Designing a minibinder for a Thalassovita oxidoreductase domain

How does a small protein grip a surface where oily side chains lie among charged ones? It has to cover the former without leaving the latter cut off from water and unpaired. That is the problem at this loop-rich site on an oxidoreductase molybdopterin binding domain protein from Thalassovita.

Target sequence: MSGQFLHYAAVTAVMNVAIWGPAAWAGPQDVVHLSGDVTAGTQSVSIADLEAIGLAEVETFNPHEANADQYAGVWLTDLIETFGTGQTQSVTLTAIDHYQAQFSRQEWQEMEVLLATRANGKFLEFETRGPMRVVIADYDETKRLHQETVAKWVWMITEIEFQD

Starting binder: MKRKSLKEAALQKPFSDEELEEAPEYVIEVVLEYGRWKNPGRTFDVEVIESDDERVVVRLRDLDDDDGEVIEEIEVPINRKPRR

Co-folded model of the target and the binder:
């Protein structure tokens, strides 16, 4: 009974979003592509599927916007544990505009990298550089490792490549 | 229609003064890629309606609708290389 009721409610919500223009650019149905050394092979996952891994919340200073914002998303380590082979040595994040940055295993072990899917409670949209963007938790401009990774705050991420 | 605007440069690629004339086409390509990625199987038209050395404004239409309804106008700031 509850599953049937939930199914109808979900369909109704999706149809309303699909009809309205700006809402079609955002939300949990946005897709990110996973490739490389992924245990189940190359696949596409929705933002909703990523958040189901475990939605974390951080407040951190964003050096690119010179402000502190509230972000929610998935820890890079949790994403790697979920989809990687257990031997993952690096991930390459690719933005829609082809900008790339790579995080090494040493880097995600030494700092907390969040793959943000929401800012200030709202899903990331085109104008907020969605569907996904890098945020470093507890950004501290006095730490050299944090300073060296400022260029790795990739935004508009649509692809993640895993490399053993 | 409400125009959406990005807080900082939408695109991480920096443009020199010489590259600024290429920015409108680059923005069109990225917006088209974004639209196709977001809505596979749909056809979009992207038209530049304003352009200067700080931003490009595009108008997005869904060509699969009967009359090509305007979905959105988007203001895309240009990421500029620092000058000396």
């Amino acid at each position: 009974m509850s599953g049937q009721f939930l199914h109808y409610a979900a369909v109704t919500a999706v149809m309303n979003v699909a009809i309205w223009g700006p809402a079609a650019w955002a939300g949990p149905q946005d897709v990110v592509h996973l490739s490389g050394d992924v245990t189940a092979g190359t696949q596409s996952v929705s933002i909703a599927d990523l958040e189901a891994i475990g939605l974390a919340e951080v407040e951190t200073f964003n050096p690119h916007e010179a402000n502190a914002d509230q972000y929610a998303g998935v820890w890079l380590t949790d994403l790697i544990e979920t989809f990687g082979t257990g031997q993952t040595q690096s991930v390459t994040l690719t933005a829609i505009d082809h900008y790339q940055a790579q995080f090494s295993r040493q880097e995600w072990q030494e700092m907390e990298v969040l793959l943000a899917t929401r800012a200030n409670g709202k899903f990331l949209e085109f104008e907020t550089r969605g569907p996904m963007r890098v945020v470093i938790a507890d950004y501290d401009e006095t730490k050299r490792l944090h300073q060296e990774t400022v260029a790795k705050w990739v935004w508009m991420i649509t692809e993640i490549e895993f490399q053993d | 229609m409400k125009r959406k605007s990005l807080k900082e440069a939408a695109l991480q690629k920096p443009f020199s003064d010489e590259e600024l004339e290429e920015a409108p086409e680059y923005v069109i390509e990225v917006v088209l890629e974004y639209g196709r990625w977001k809505n596979p199987g749909r056809t979009f038209d992207v038209e530049v309606i304003e352009s200067d050395d700080e931003r490009v404004v595009v108008r997005l239409r869904d060509l699969d609708d009967d009359d090509g309804e305007v979905i959105e106008e988007i203001e895309v700031p240009i990421n500029r290389k620092p000058r000396r």

All structures and outcomes here are computed estimates, not measurements. Each round makes replacements in the incumbent, the best binder so far.

1. Does L6Q+E8F+L60F make the binder stick better? No, predicted binding stays roughly level, and the incumbent remains. On the binder's first strand, position 6 lets go of target F126 and E127, and position 8 of target E65 and R129. The pose shifts, and F60 on the third strand meets target W25, so gains may offset losses.

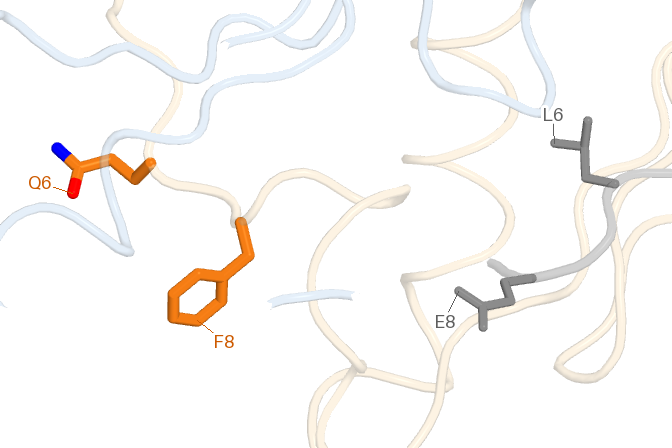
E8F and L6Q, with the old binder overlaid on the new pose, old side chains gray and new ones orange; target residues, otherwise blue, are too distant to appear. Each close-up shows one of several predicted models, with close polar atoms joined by dashes; the description keeps to bonds found in a majority of the models.

2. Should I expect K38P to boost binding? No, expect a decline. In the incumbent's first helix, K38 rests against target A24 and W25 and forms a salt bridge with D30. Proline removes the charge and may distort the helix. The variant cannot be placed reliably and is dropped.

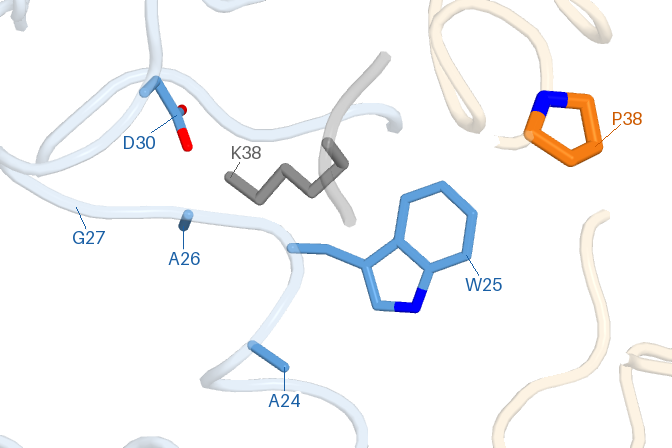
K38P overlaid on the earlier pose, near target A24, W25 and D30.

3. Does Y34D+K38E+L60M raise, lower or preserve binding? It lowers predicted binding and is discarded. The binder's helical Y34 had covered target W25, I96, F126 and M156, while its L60 had no lasting contact. Aspartate probably suits that oily patch poorly, and binder E38 may repel target D30, but the pose is uncertain and no single replacement can be blamed.

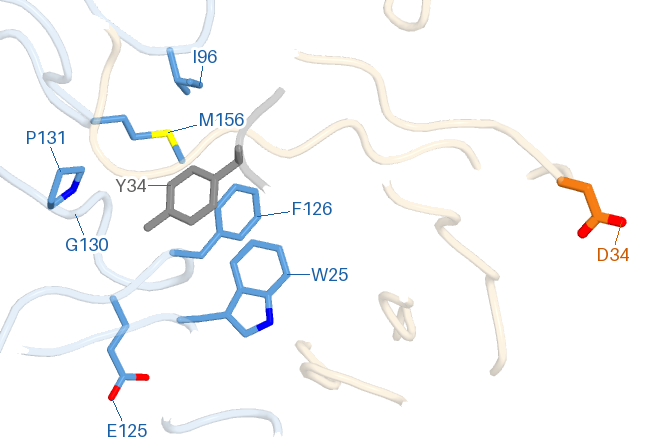
Y34D overlaid on the earlier pose, near target W25, I96, F126 and M156.

4. Does Q12G tighten the binder's hold? No, modelled binding is about the same, so Q12 stays. This binder loop residue hydrogen-bonds to target D97 and W155 and lies against Y99 and V154. Glycine only grazes W155 in a shifted pose, suggesting that the glutamine side chain is dispensable.

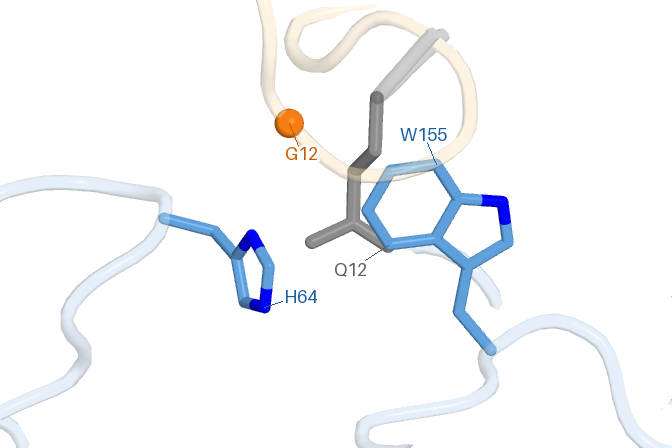
Q12G near target H64 and W155, with the old binder overlaid on the new pose.

5. Should I expect A9V to strengthen binding? Yes, a large boost is predicted, and this becomes the incumbent. On the binder's first strand, A9 offered a backbone hydrogen bond to target R129. Valine instead nestles against target F126, E127 and M156, and the shifted pose brings binder L11 onto M156 too. Its branched side chain suits strands and plausibly buries more oily surface.

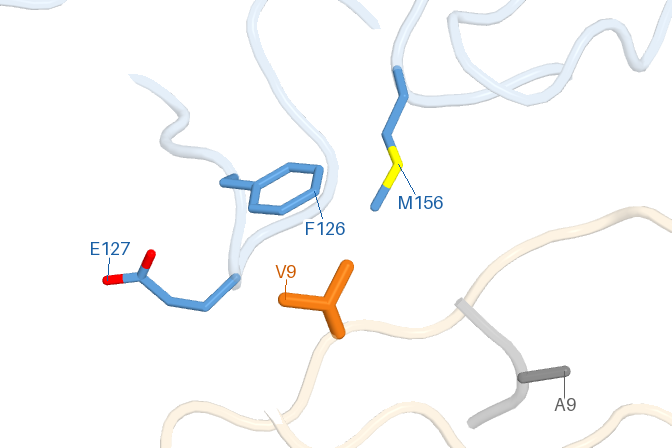
A9V near target F126, E127 and M156, with the old binder overlaid on the new pose.

6. Does V9L raise, lower or preserve affinity? It lowers predicted affinity, so valine stays. Leucine loses the packing against target F126, E127 and M156, and binder A10 loses its backbone hydrogen bond to target W155 as the pose moves. Shape seems to matter here as well as oiliness.

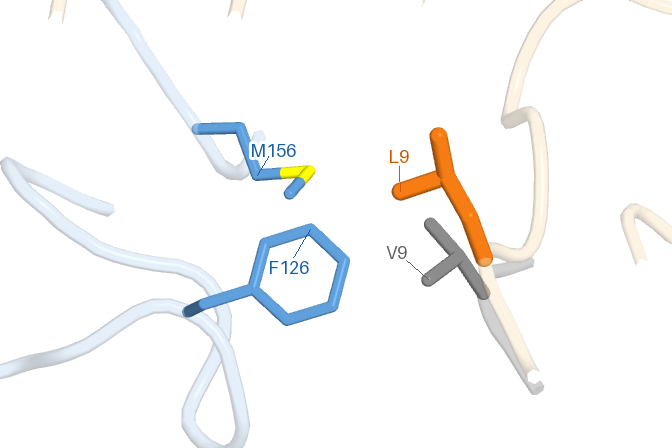
V9L near target F126 and M156, with the old binder overlaid on the new pose.

7. Does L11A help the binder stick? No, computed binding is far worse, and leucine is retained. In the binder's loop, L11 leans on target D97 and M156. Alanine is probably too short to fill that space, though the variant yields no dependable pose to inspect.

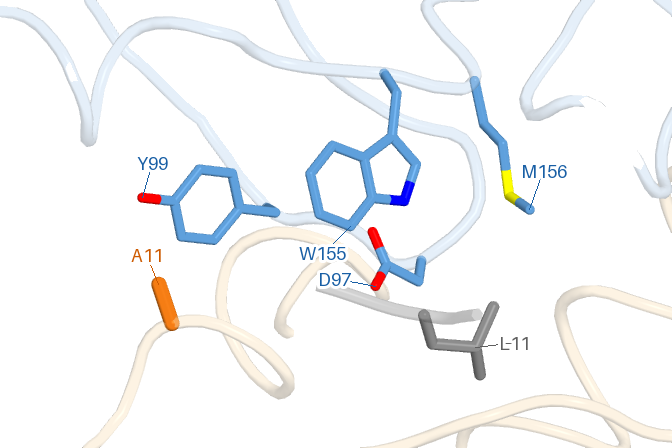
L11A overlaid on the earlier pose, near target D97, Y99, W155 and M156.

8. Should I expect a boost from Q12F? No, expect a decline; the incumbent stands. Phenylalanine still touches target Y99, V154 and W155, but cannot make glutamine's hydrogen bonds to the backbone of W153 and W155. Binder L11 also leaves target D97 and M156. Since glycine was tolerated, bulk displacing the loop seems the likelier cause.

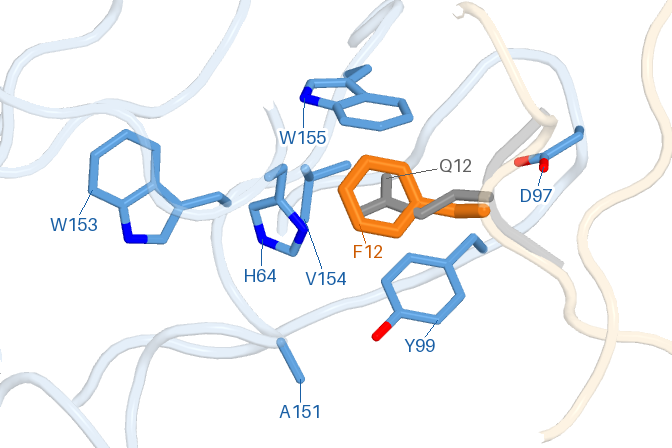
Q12F near target D97, Y99, W153, V154 and W155.

9. Does E72Q raise, lower or preserve binding? It preserves predicted binding and is not carried forward. On the binder's fourth strand, E72 has no lasting target partner, whereas glutamine touches and hydrogen-bonds to target W25. Binder Y34, K38 and L60 also reach W25 in the altered pose. The contacts do not explain why no benefit follows.

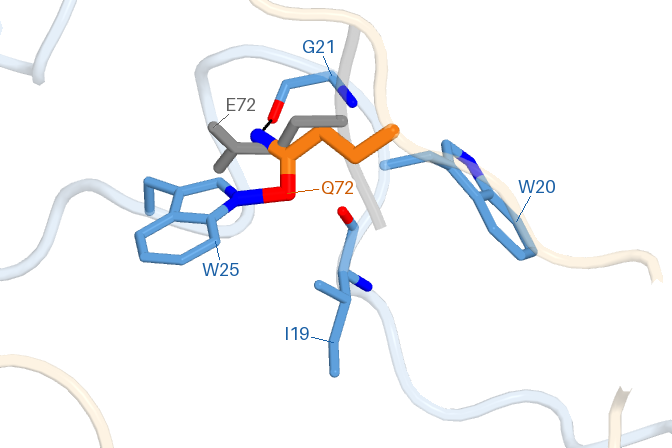
E72Q near target W20 and W25, with the old binder overlaid on the new pose.

10. Does V30A improve the grip? No, it weakens modelled binding, so V30 stays. This binder helix residue presses on target D97, which alanine scarcely reaches. The pose shifts, and binder A10, L11 and Q12 lose contacts with target W155, M156 and D97 respectively. Valine may brace the neighbouring interface.

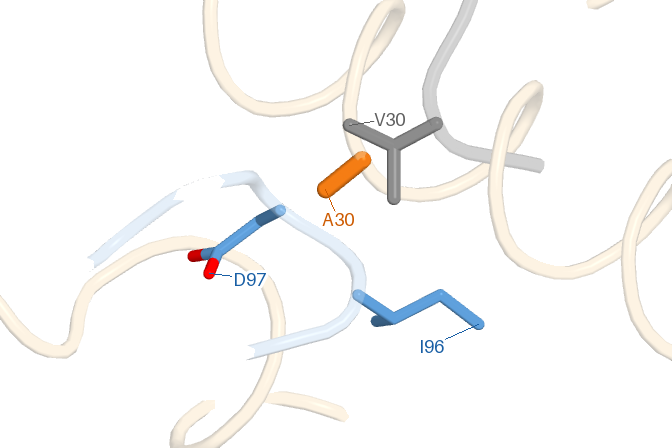
V30A near target I96 and D97.

11. Should I expect A10E+Q12P+P77K to boost binding? Yes, a gain is predicted, and all three enter the incumbent. Binder E10 keeps the backbone hydrogen bond to target W155, packs against it and adds a salt bridge to R129. Binder P12 trades glutamine's hydrogen bonds for a seat against target A95, D97, Y99, W155 and M156. Position 77, on the fourth strand, has no persistent contact either way. This round cannot apportion the credit.

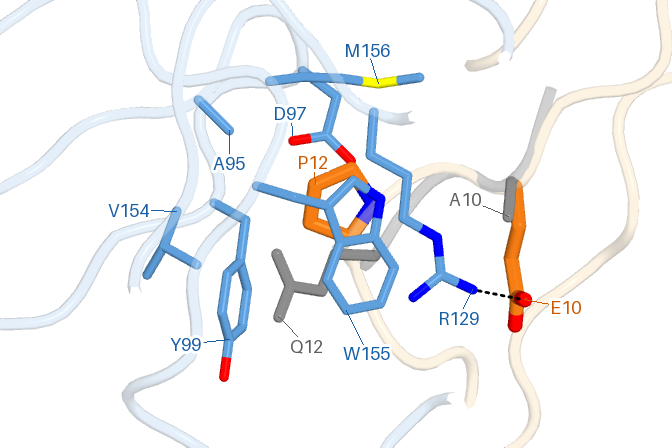
Q12P and A10E near target A95, D97, Y99, R129 and W155.

12. Does P12L strengthen, weaken or preserve binding? It sharply weakens predicted binding, and proline stays. Leucine still meets target D97, Y99 and W155 and adds V154, but leaves A95 and M156. Binder L11 also loses target M156, and binder Y26 its hydrogen bond to target D97. A bulky hydrophobe again seems to unsettle the loop, though these changes hardly explain so large a drop.

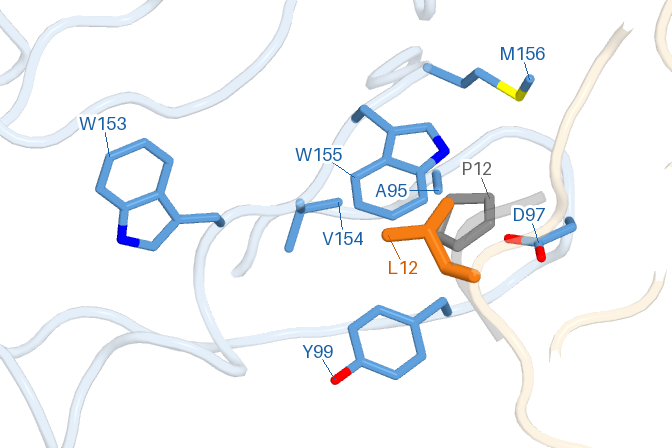
P12L near target A95, D97, Y99, W155 and M156.

13. Does W37R make the binder stick better? Yes, it improves predicted binding and joins the incumbent. On the binder's helix, tryptophan lay against target D30, I96, P131 and T158. Arginine retains T158 and a hydrogen bond to the backbone of target V31, while forming a salt bridge with D30. Charge pairing plausibly outweighs the lost packing, perhaps helped by binder V30 and P40 reaching target F126 and W25 respectively.

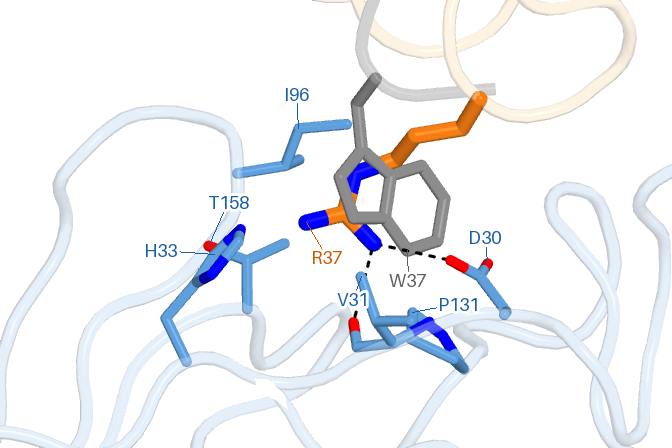
W37R near target D30, V31, I96, P131 and T158.

14. Should I expect tighter binding from L11V? No, a decline is predicted, and L11 remains. Valine keeps target D97 but loses M156, while binder P40 leaves target W25. Together with the alanine result, this suggests that the loop needs leucine's reach.

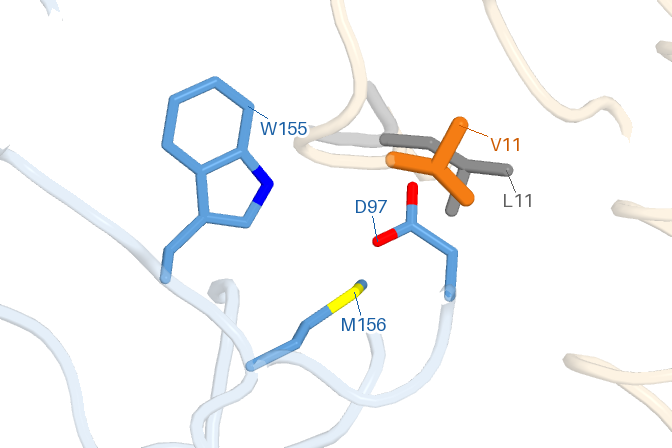
L11V near target D97, W155 and M156.

15. Does K7N+P12Y+R37K raise, lower or preserve binding? It greatly lowers computed binding and is set aside. On the binder's first strand, position 7 loses its salt bridge to target E127. Binder Y12 spreads toward target H64 and A151 as the pose shifts and binder L11 leaves target M156. Binder K37 still pairs with target D30, but exchanges V31 and T158 for F126. Any of the three replacements could contribute.

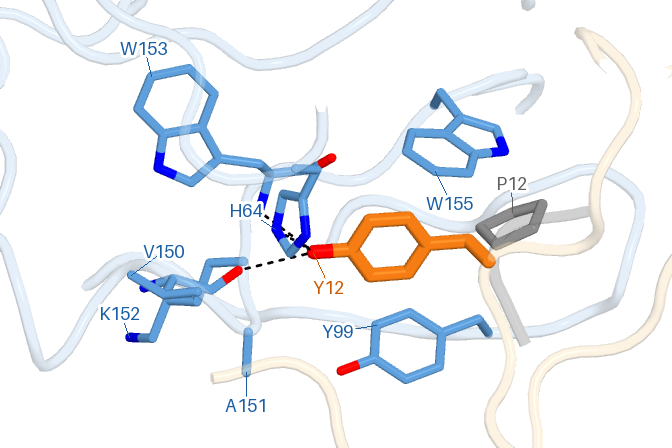
P12Y near target H64, Y99, A151, W153 and W155.

16. Does P12Q give a firmer hold? No, predicted binding stays about where it was, and proline is kept. Glutamine restores hydrogen bonds to target D97, W153 and W155. Binder L11 loses target M156 here too, so that loss alone cannot explain the earlier declines. The tie hints that round 11 owed more to A10E than to proline, though A10E is never tested alone.

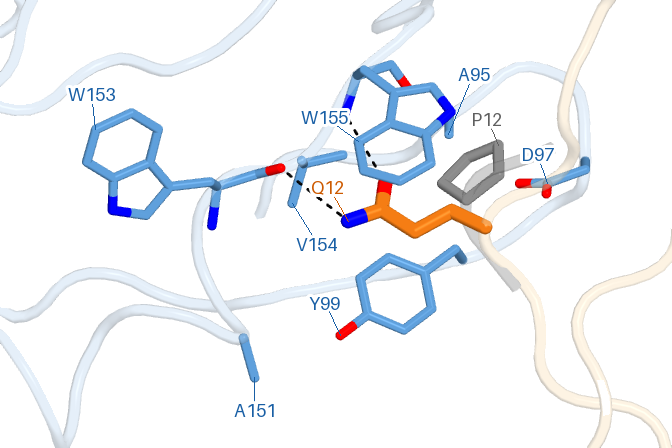
P12Q near target D97, Y99, W153 and W155.

The best design carries A9V+A10E+Q12P+W37R+P77K and is predicted to bind far better than the start, with a confidently modelled interface.

Final binder: MKRKSLKEVELPKPFSDEELEEAPEYVIEVVLEYGRRKNPGRTFDVEVIESDDERVVVRLRDLDDDDGEVIEEIEVKINRKPRR

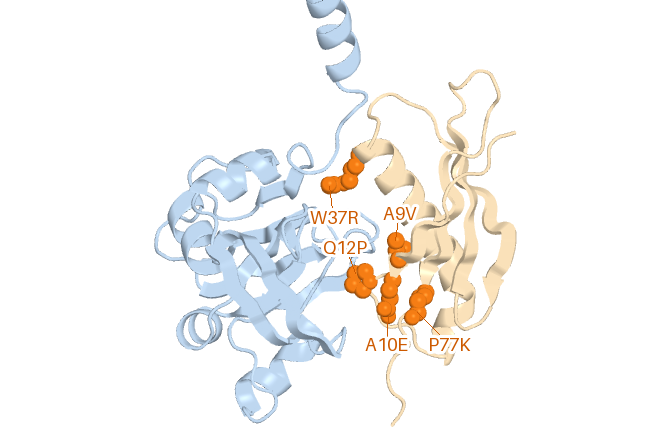
The whole final complex, with the target pale blue, the binder pale orange and side chains that differ from the start as orange spheres.

What does this target want from a binder? Along the first strand and its loop, the predictions favor closely fitted hydrophobes: valine at 9 against target F126 and E127, and leucine at 11 against target D97 and M156. Nearby, binder K7 and E10 pair with target E127 and R129, although their separate worth is untested. Position 12 accepts proline or glutamine, and tolerated glycine in the starting design.

On the helix, the predictions favor valine at 30 beside target D97 and arginine at 37 opposite target D30. They also support keeping binder K38 and, less certainly, the aromatic Y34 against target F126.

They argue against shortening binder positions 11 or 30, leucine at 9, bulky hydrophobes at 12, proline at 38 and, tentatively, acidic residues at 34 and 38. Extra contacts around target W25 do not by themselves promise better predicted binding.